Biochemist: Which surface of our target, an ESAT-6-like protein from Mycobacteriaceae, does this 63-residue minibinder cover?

The target is: MADGQQIWNFPGITASADGIRKATTMVAAEESQIKGNLTTLASIWGGASSDTYQALQLRWNTKSEAVNQALTNLANAIDQAAMDMASTESKVGARFV

The starting binder is: SKGILRARAKLKKYLRALLKRVEKAGNDKKLERAVKAILAVIDDAIDPELFEANDRFNRLVNN

Predicted starting complex, target first:
């Protein structure tokens, strides 16, 4: 009976990572559209209301960057997990002389 | 801002599926923490005032 420390669900993790990458692309496209909309709003209302739209733009940039940074950290963690699995398999399979 | 909310909801669906698999495997706490962190960041990034401003803009240019 294998326990959790010896079971890498690598194909399932890879399939989830592929779904995440697709969804990340969709999120990035929507973030770019919102950024463009807020930039245009700041330009149109730059006189009397500029401070309000600049504050919204700053909040959007901060929140979208936090999401993007967390996605980068996740991609790195997935890549590290894949590297650890490949390294372990290689040592077990290849060095058995 | 239905597009961003829908895209983020789809992302959260995949993240929750990944978290379930990583938790069941139980052998990569760094990956588990990373998935939990992004789920929390996505929720914190919800900003109704900003989404309403974006929706108002889209109505102006599309209607």
């Amino acid at each position: 009976m294998a326990d959790g420390q010896q079971i890498w669900n690598f194909p399932g993790i890879t399939a989830s990572a592929d779904g995440i990458r697709k969804a990340t692309t969709m999120v990035a496209a929507e973030e770019s559209q919102i950024k463009g909309n807020l930039t245009t709003l700041a330009s149109i209302w730059g006189g009397a209301s500029s401070d309000t739209y600049q504050a919204l733009q700053l909040r959007w940039n901060t929140k979208s960057e936090a999401v993007n940074q967390a996605l980068t950290n996740l991609a790195n963690a997935i890549d590290q997990a894949a590297m650890d699995m490949a390294s372990t398999e290689s040592k077990v399979g290849a060095r058995f002389v | 801002s239905k597009g961003i909310l829908r895209a983020r909801a789809k992302l959260k669906k995949y993240l929750r599926a990944l978290l379930k698999r990583v938790e069941k495997a139980g052998n990569d706490k760094k990956l588990e923490r990373a998935v939990k962190a992004i789920l929390a960041v996505i929720d914190d990034a919800i900003d109704p005032e900003l989404f309403e401003a974006n929706d108002r803009f889209n109505r102006l240019v599309n209607n």

Structural biologist: Its three helices cover a largely hydrophobic face of the target's helices, including I20, V27, I34, W60, V67 and L74, along with the polar N37 and the charged R59 and K63. All structures and outcomes here are computed predictions, untested by experiment. Each trial makes a swap in the best binder so far, the template.

Biochemist: Can you tell me whether L50I improves or worsens predicted binding?

Structural biologist: It improves it greatly, and this variant becomes the template. In binder helix 3, leucine contacts the target's L38, L56 and W60. Isoleucine keeps L56 and W60 but trades L38 for R59, while binder L31 gains contact with target W8. Both side chains are hydrophobic and equal in size, so branching nearer the backbone may simply fit better here.

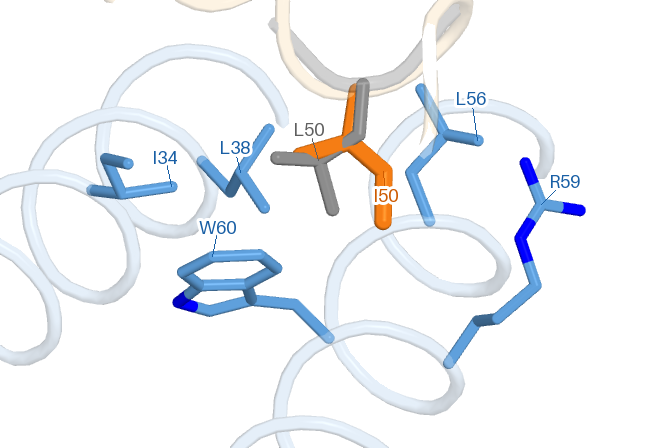
L50I, with the old side chain in gray, the new one in orange, and target residues including L38, L56, R59 and W60 in blue. These views use one predicted model apiece and draw its polar contacts as dashes; the text counts only contacts that most of the models share.

Biochemist: How does A25L alter the modelled interaction?

Structural biologist: It leaves it essentially unaltered, so alanine stays. In helix 1, alanine touches target I7, whereas leucine touches W8. Exchanging one hydrophobic neighbor for another seems to bring no net benefit.

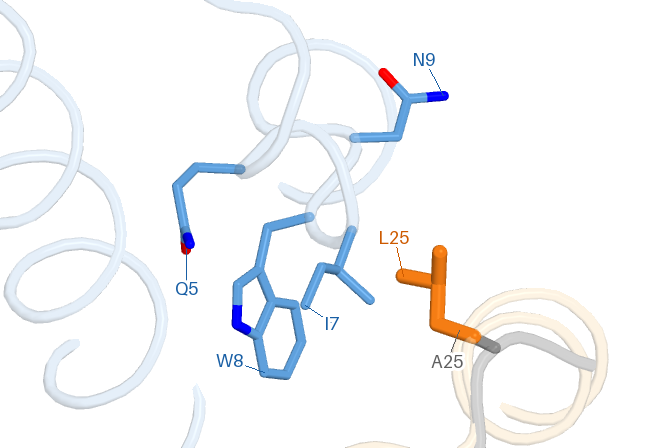
A25L beside target residues Q5, I7, W8 and N9.

Biochemist: True or false: compared with the template, F57I changes predicted binding very little.

Structural biologist: False; predicted binding deteriorates, and the swap is dropped. The phenylalanine in helix 3 lies against target N37, T40 and L41, and isoleucine loses T40. A shorter, branched side chain probably covers this patch less well.

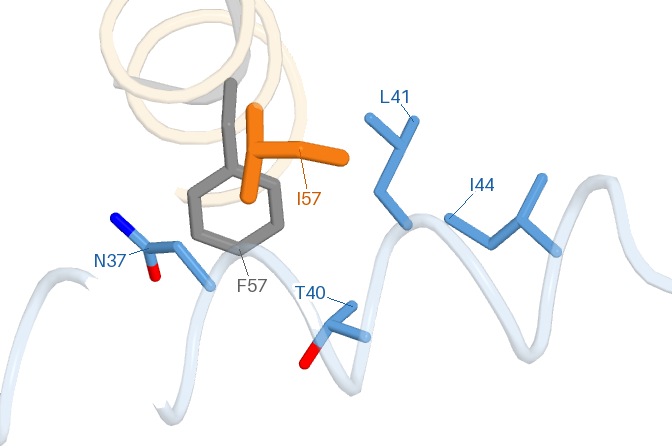
F57I with target residues N37, T40, L41 and I44.

Biochemist: Would the I38S variant be expected to bind less well than the template?

Structural biologist: No, it is predicted to bind better, and it becomes the template. Isoleucine in helix 2 rests against target V67, A70 and L71, while serine instead forms a hydrogen bond to the backbone of A70. Binder D28 also loses contact with target W8. A small, well-placed hydroxyl apparently outweighs the lost hydrophobic contact.

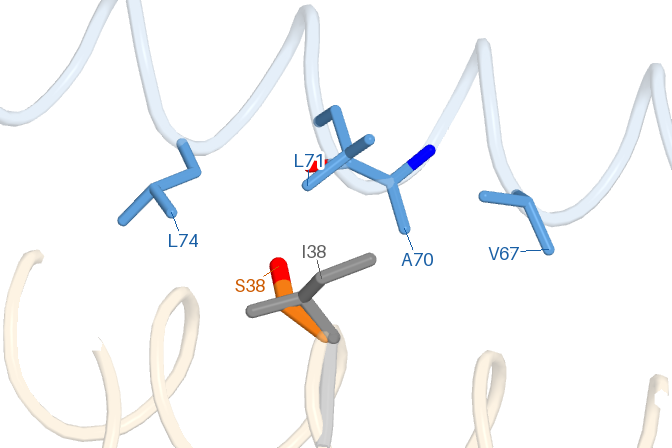
I38S among target residues V67, A70, L71 and L74.

Biochemist: Is R8H a predicted improvement over the template?

Structural biologist: Yes, an improvement, and it is carried forward. Arginine in helix 1 touches target V27 and forms a salt bridge with E31. Histidine keeps only V27, while binder K10 gains contact with target M26. The compact ring might let the helix settle better, but the contacts don't clearly explain why giving up a salt bridge pays.

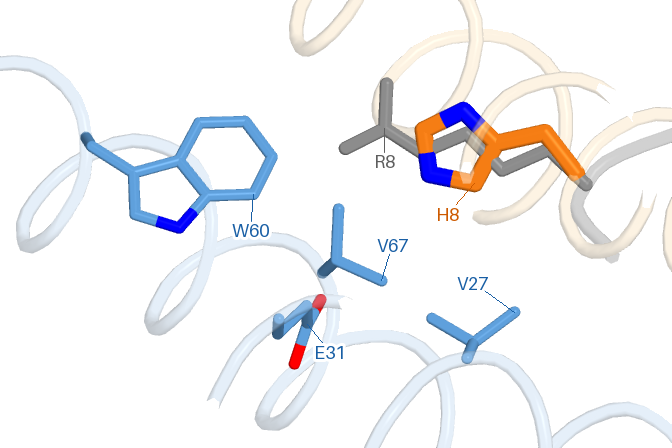
R8H near target residues V27, E31, W60 and V67.

Biochemist: Does F57M improve or worsen computed binding?

Structural biologist: Neither; it looks neutral, so the template keeps phenylalanine. Methionine reaches the same target residues, N37, T40 and L41. Set beside the isoleucine trial, this suggests that hydrophobic reach matters more here than an aromatic ring.

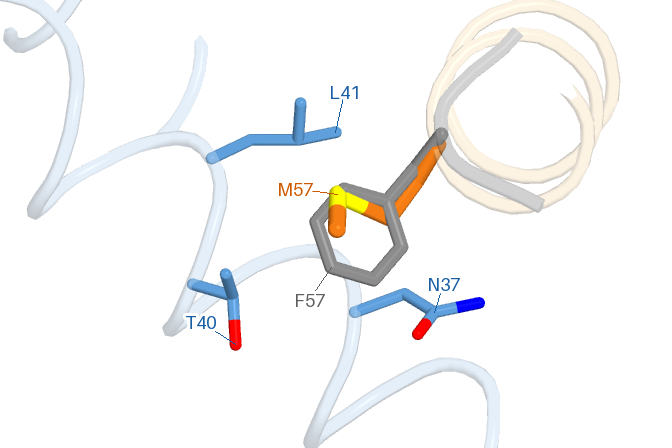
F57M alongside target residues N37, T40 and L41.

Biochemist: What does V61K do to the predicted interaction?

Structural biologist: It leaves it about the same and isn't kept. Valine in helix 3 has no consistent contact with the target, and lysine only grazes target N37. The position seems too peripheral for the added charge to matter.

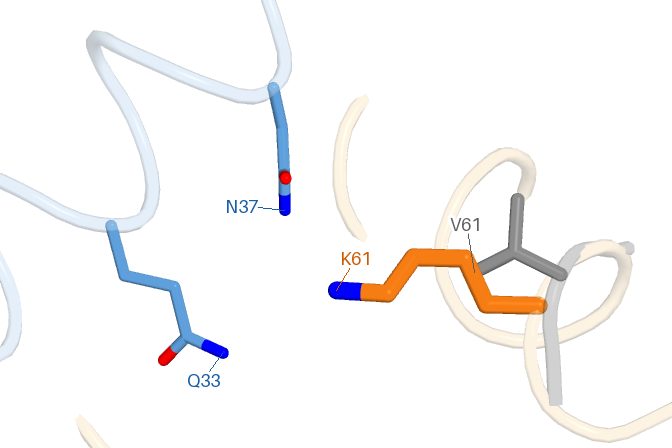
V61K with target residues Q33 and N37.

Biochemist: True or false: A45F makes little difference to modelled binding.

Structural biologist: False; modelled binding deteriorates sharply, so alanine stays. In helix 2, alanine lightly brushes target W60, K63 and V67. Phenylalanine presses against these and reaches V27 and E31. Binder I42 also gains contact with target V67, and binder D44 a salt bridge with target K63. The added contacts don't explain the decline, though the ring may be crowding a tight space.

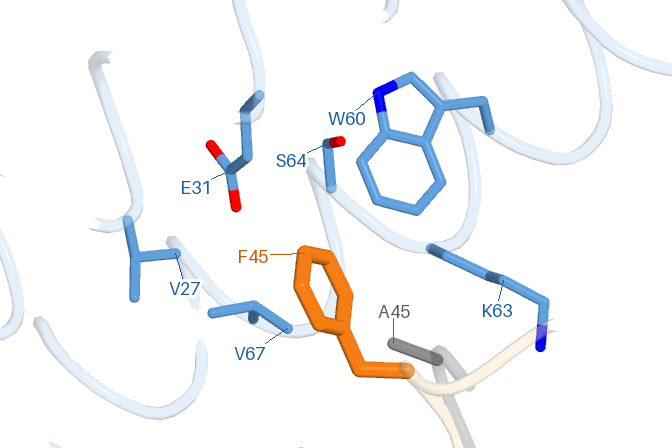
A45F amid target residues V27, E31, W60, K63 and V67.

Biochemist: Would R6V be predicted to bind less well than the template?

Structural biologist: No, the prediction is about the same, and the template stands. Neither arginine nor valine at this helix 1 position makes lasting contact with the target, which probably explains the indifference.

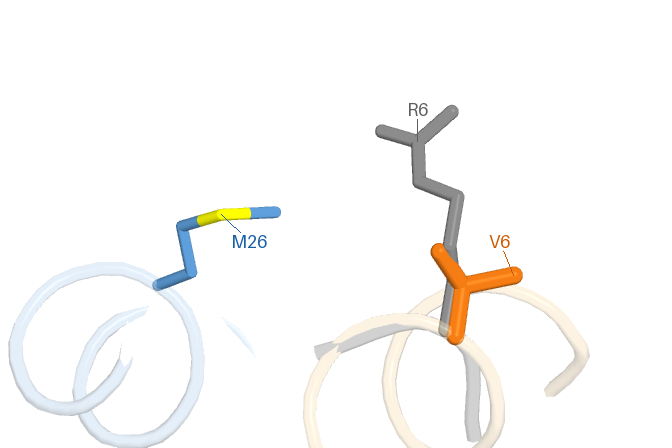
R6V shown with target residue M26.

Biochemist: Is R21K an improvement in computed binding?

Structural biologist: No, it's on par, so arginine remains. Arginine in helix 1 sits against G12 in a target loop. Lysine forms hydrogen bonds to that glycine's backbone and to target S16. Such bonds may gain little when they replace bonds to water.

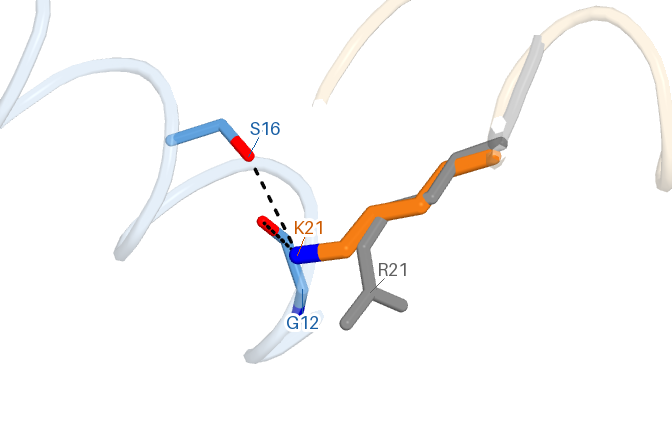
R21K next to target residues G12 and S16.

Biochemist: Can you tell me whether N54D helps or hurts predicted binding?

Structural biologist: Neither; it looks neutral and isn't adopted. In helix 3, asparagine and aspartate both touch target I34 and form a hydrogen bond to N37. Their similar shapes and shared ability to accept that bond seem to count for more than charge.

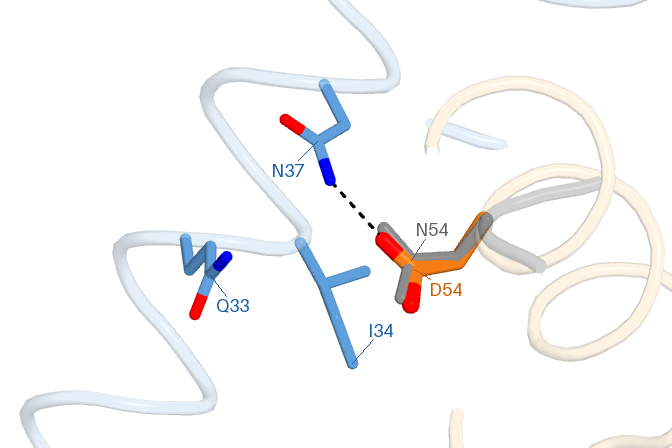
N54D beside target residues Q33, I34 and N37.

Biochemist: How does E49Y alter the computed interaction?

Structural biologist: It diminishes it, so glutamate stays. This helix 3 glutamate lies against target L56 and forms a salt bridge with R59. Tyrosine only skims both. The likely cost is losing the charge pair without gaining a snug fit for the ring.

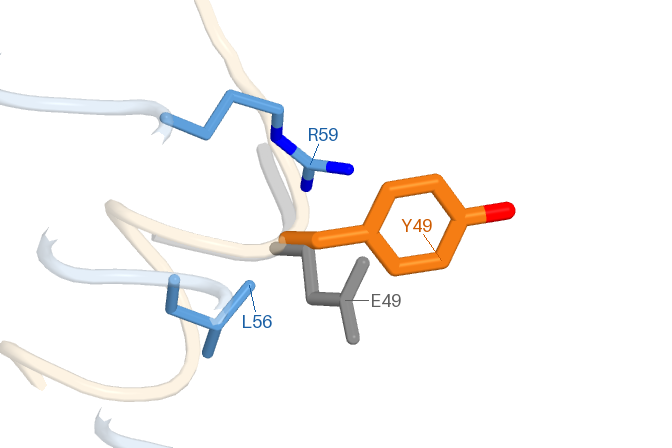
E49Y with target residues L56 and R59.

Biochemist: True or false: against the template, A45L changes predicted binding very little.

Structural biologist: False; predicted binding deteriorates, and the swap is set aside. Leucine turns alanine's light touch on target W60, K63 and V67 into fuller contact, but binder H8 loses target V27. As with phenylalanine, extra bulk here may disturb how the binder sits.

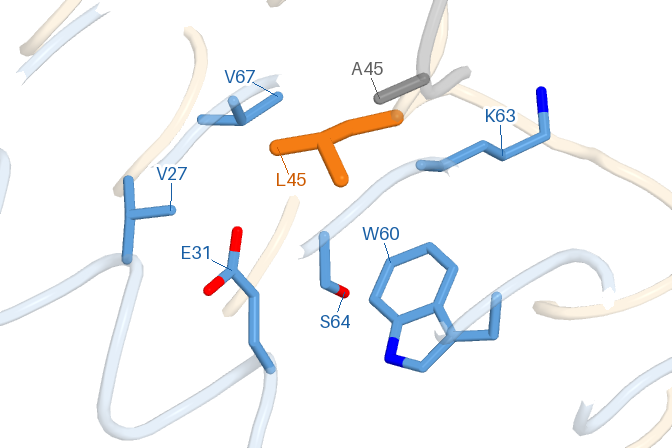
A45L among target residues V27, W60, K63 and V67.

Biochemist: Would K10L be expected to bind less well than the template?

Structural biologist: No, it is expected to bind about as well, and lysine is retained. Both side chains reach from helix 1 to target A23 and M26. Lysine presumably uses its hydrocarbon stem there, a job leucine can also do.

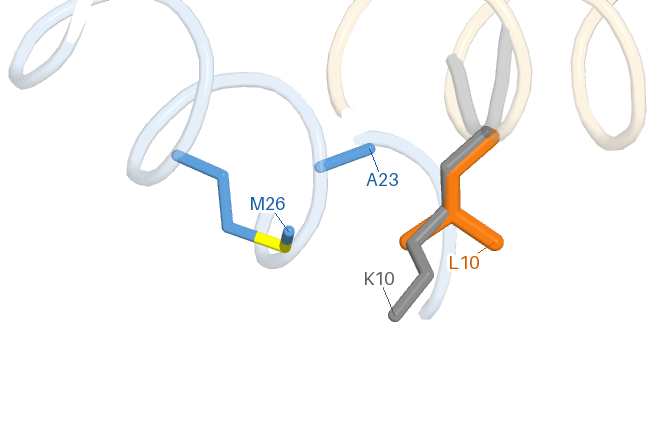
K10L alongside target residues A23 and M26.

Biochemist: Is I50Q an improvement over the template in modelled binding?

Structural biologist: No, it's a large step backward, so isoleucine stays. Isoleucine contacts target L56, R59 and W60, whereas glutamine contacts L38 and W60 and forms a hydrogen bond to the backbone of L56. Elsewhere, binder L18 trades target I78 for I13, and binder D47 loses its contact and salt bridge with target K63. The new bond probably cannot repay the cost of placing a polar amide in hydrophobic surroundings.

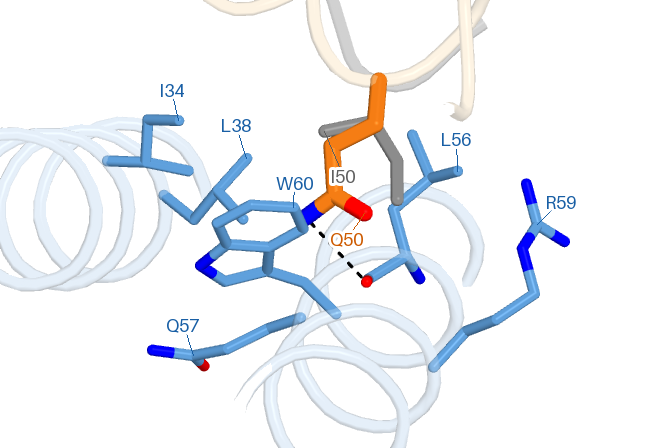
I50Q amid target residues L38, L56, R59 and W60.

Biochemist: Does D28L improve or worsen predicted binding?

Structural biologist: Neither; it looks neutral, and the template is unchanged. Aspartate, in a binder loop, makes only glancing contact with target A81. Leucine brushes both A81 and I13, apparently too lightly to benefit from being hydrophobic.

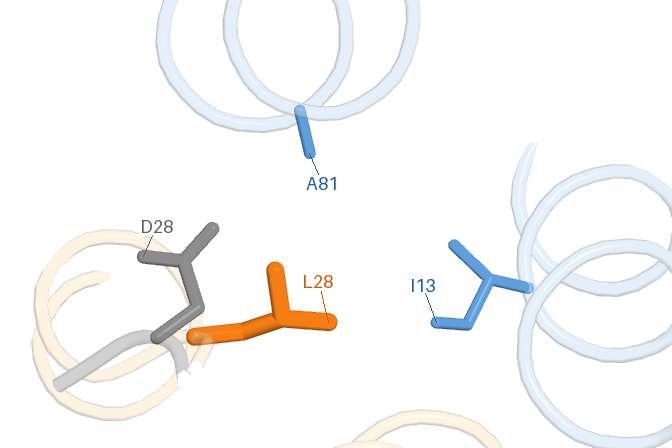
D28L near target residues I13 and A81.

Biochemist: Which design ranks best overall?

Structural biologist: The one carrying R8H+I38S+L50I. It ranks far above the start, and its interface is predicted with confidence.

Its sequence is: SKGILRAHAKLKKYLRALLKRVEKAGNDKKLERAVKASLAVIDDAIDPEIFEANDRFNRLVNN

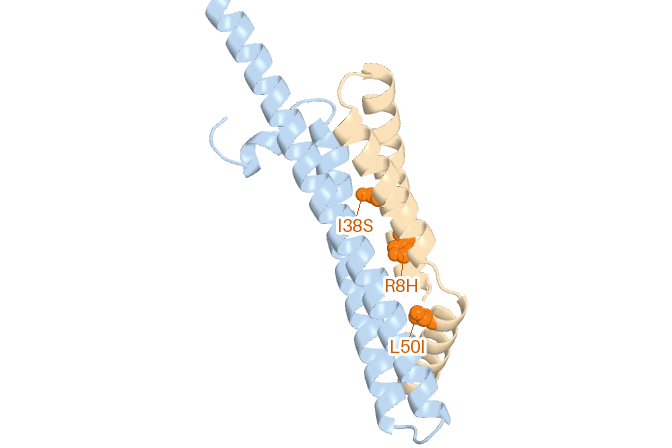
The whole final complex, with the target in pale blue, the binder in pale orange and the side chains of R8H+I38S+L50I as orange spheres.

Biochemist: So what does this target want from a binder?

Structural biologist: The predictions favor a hydrophobic face with closely fitted side chains and selected polar contacts. On the binder, they favor isoleucine at 50, against target L56, R59 and W60; a small serine at 38, bonded to the backbone of target A70; and histidine over arginine at 8, beside target V27. Position 57 suits a long hydrophobic side chain, phenylalanine or methionine, and 49 suits glutamate, paired with target R59. At 54, either asparagine or aspartate can bond to target N37.

Binder I4, L11, L18, L31, V41 and F51 supply much of the remaining hydrophobic surface, though no trial tests them. Positions 6, 10, 21, 25, 28 and 61 tolerate the swaps tried without clear gain.

The predictions argue against bulk at 45, where alanine fares best, and against polar glutamine at 50, the shorter isoleucine at 57, or trading the salt bridge at 49 for tyrosine. Across this surface, they appear to reward how well a side chain fits more than how much it touches.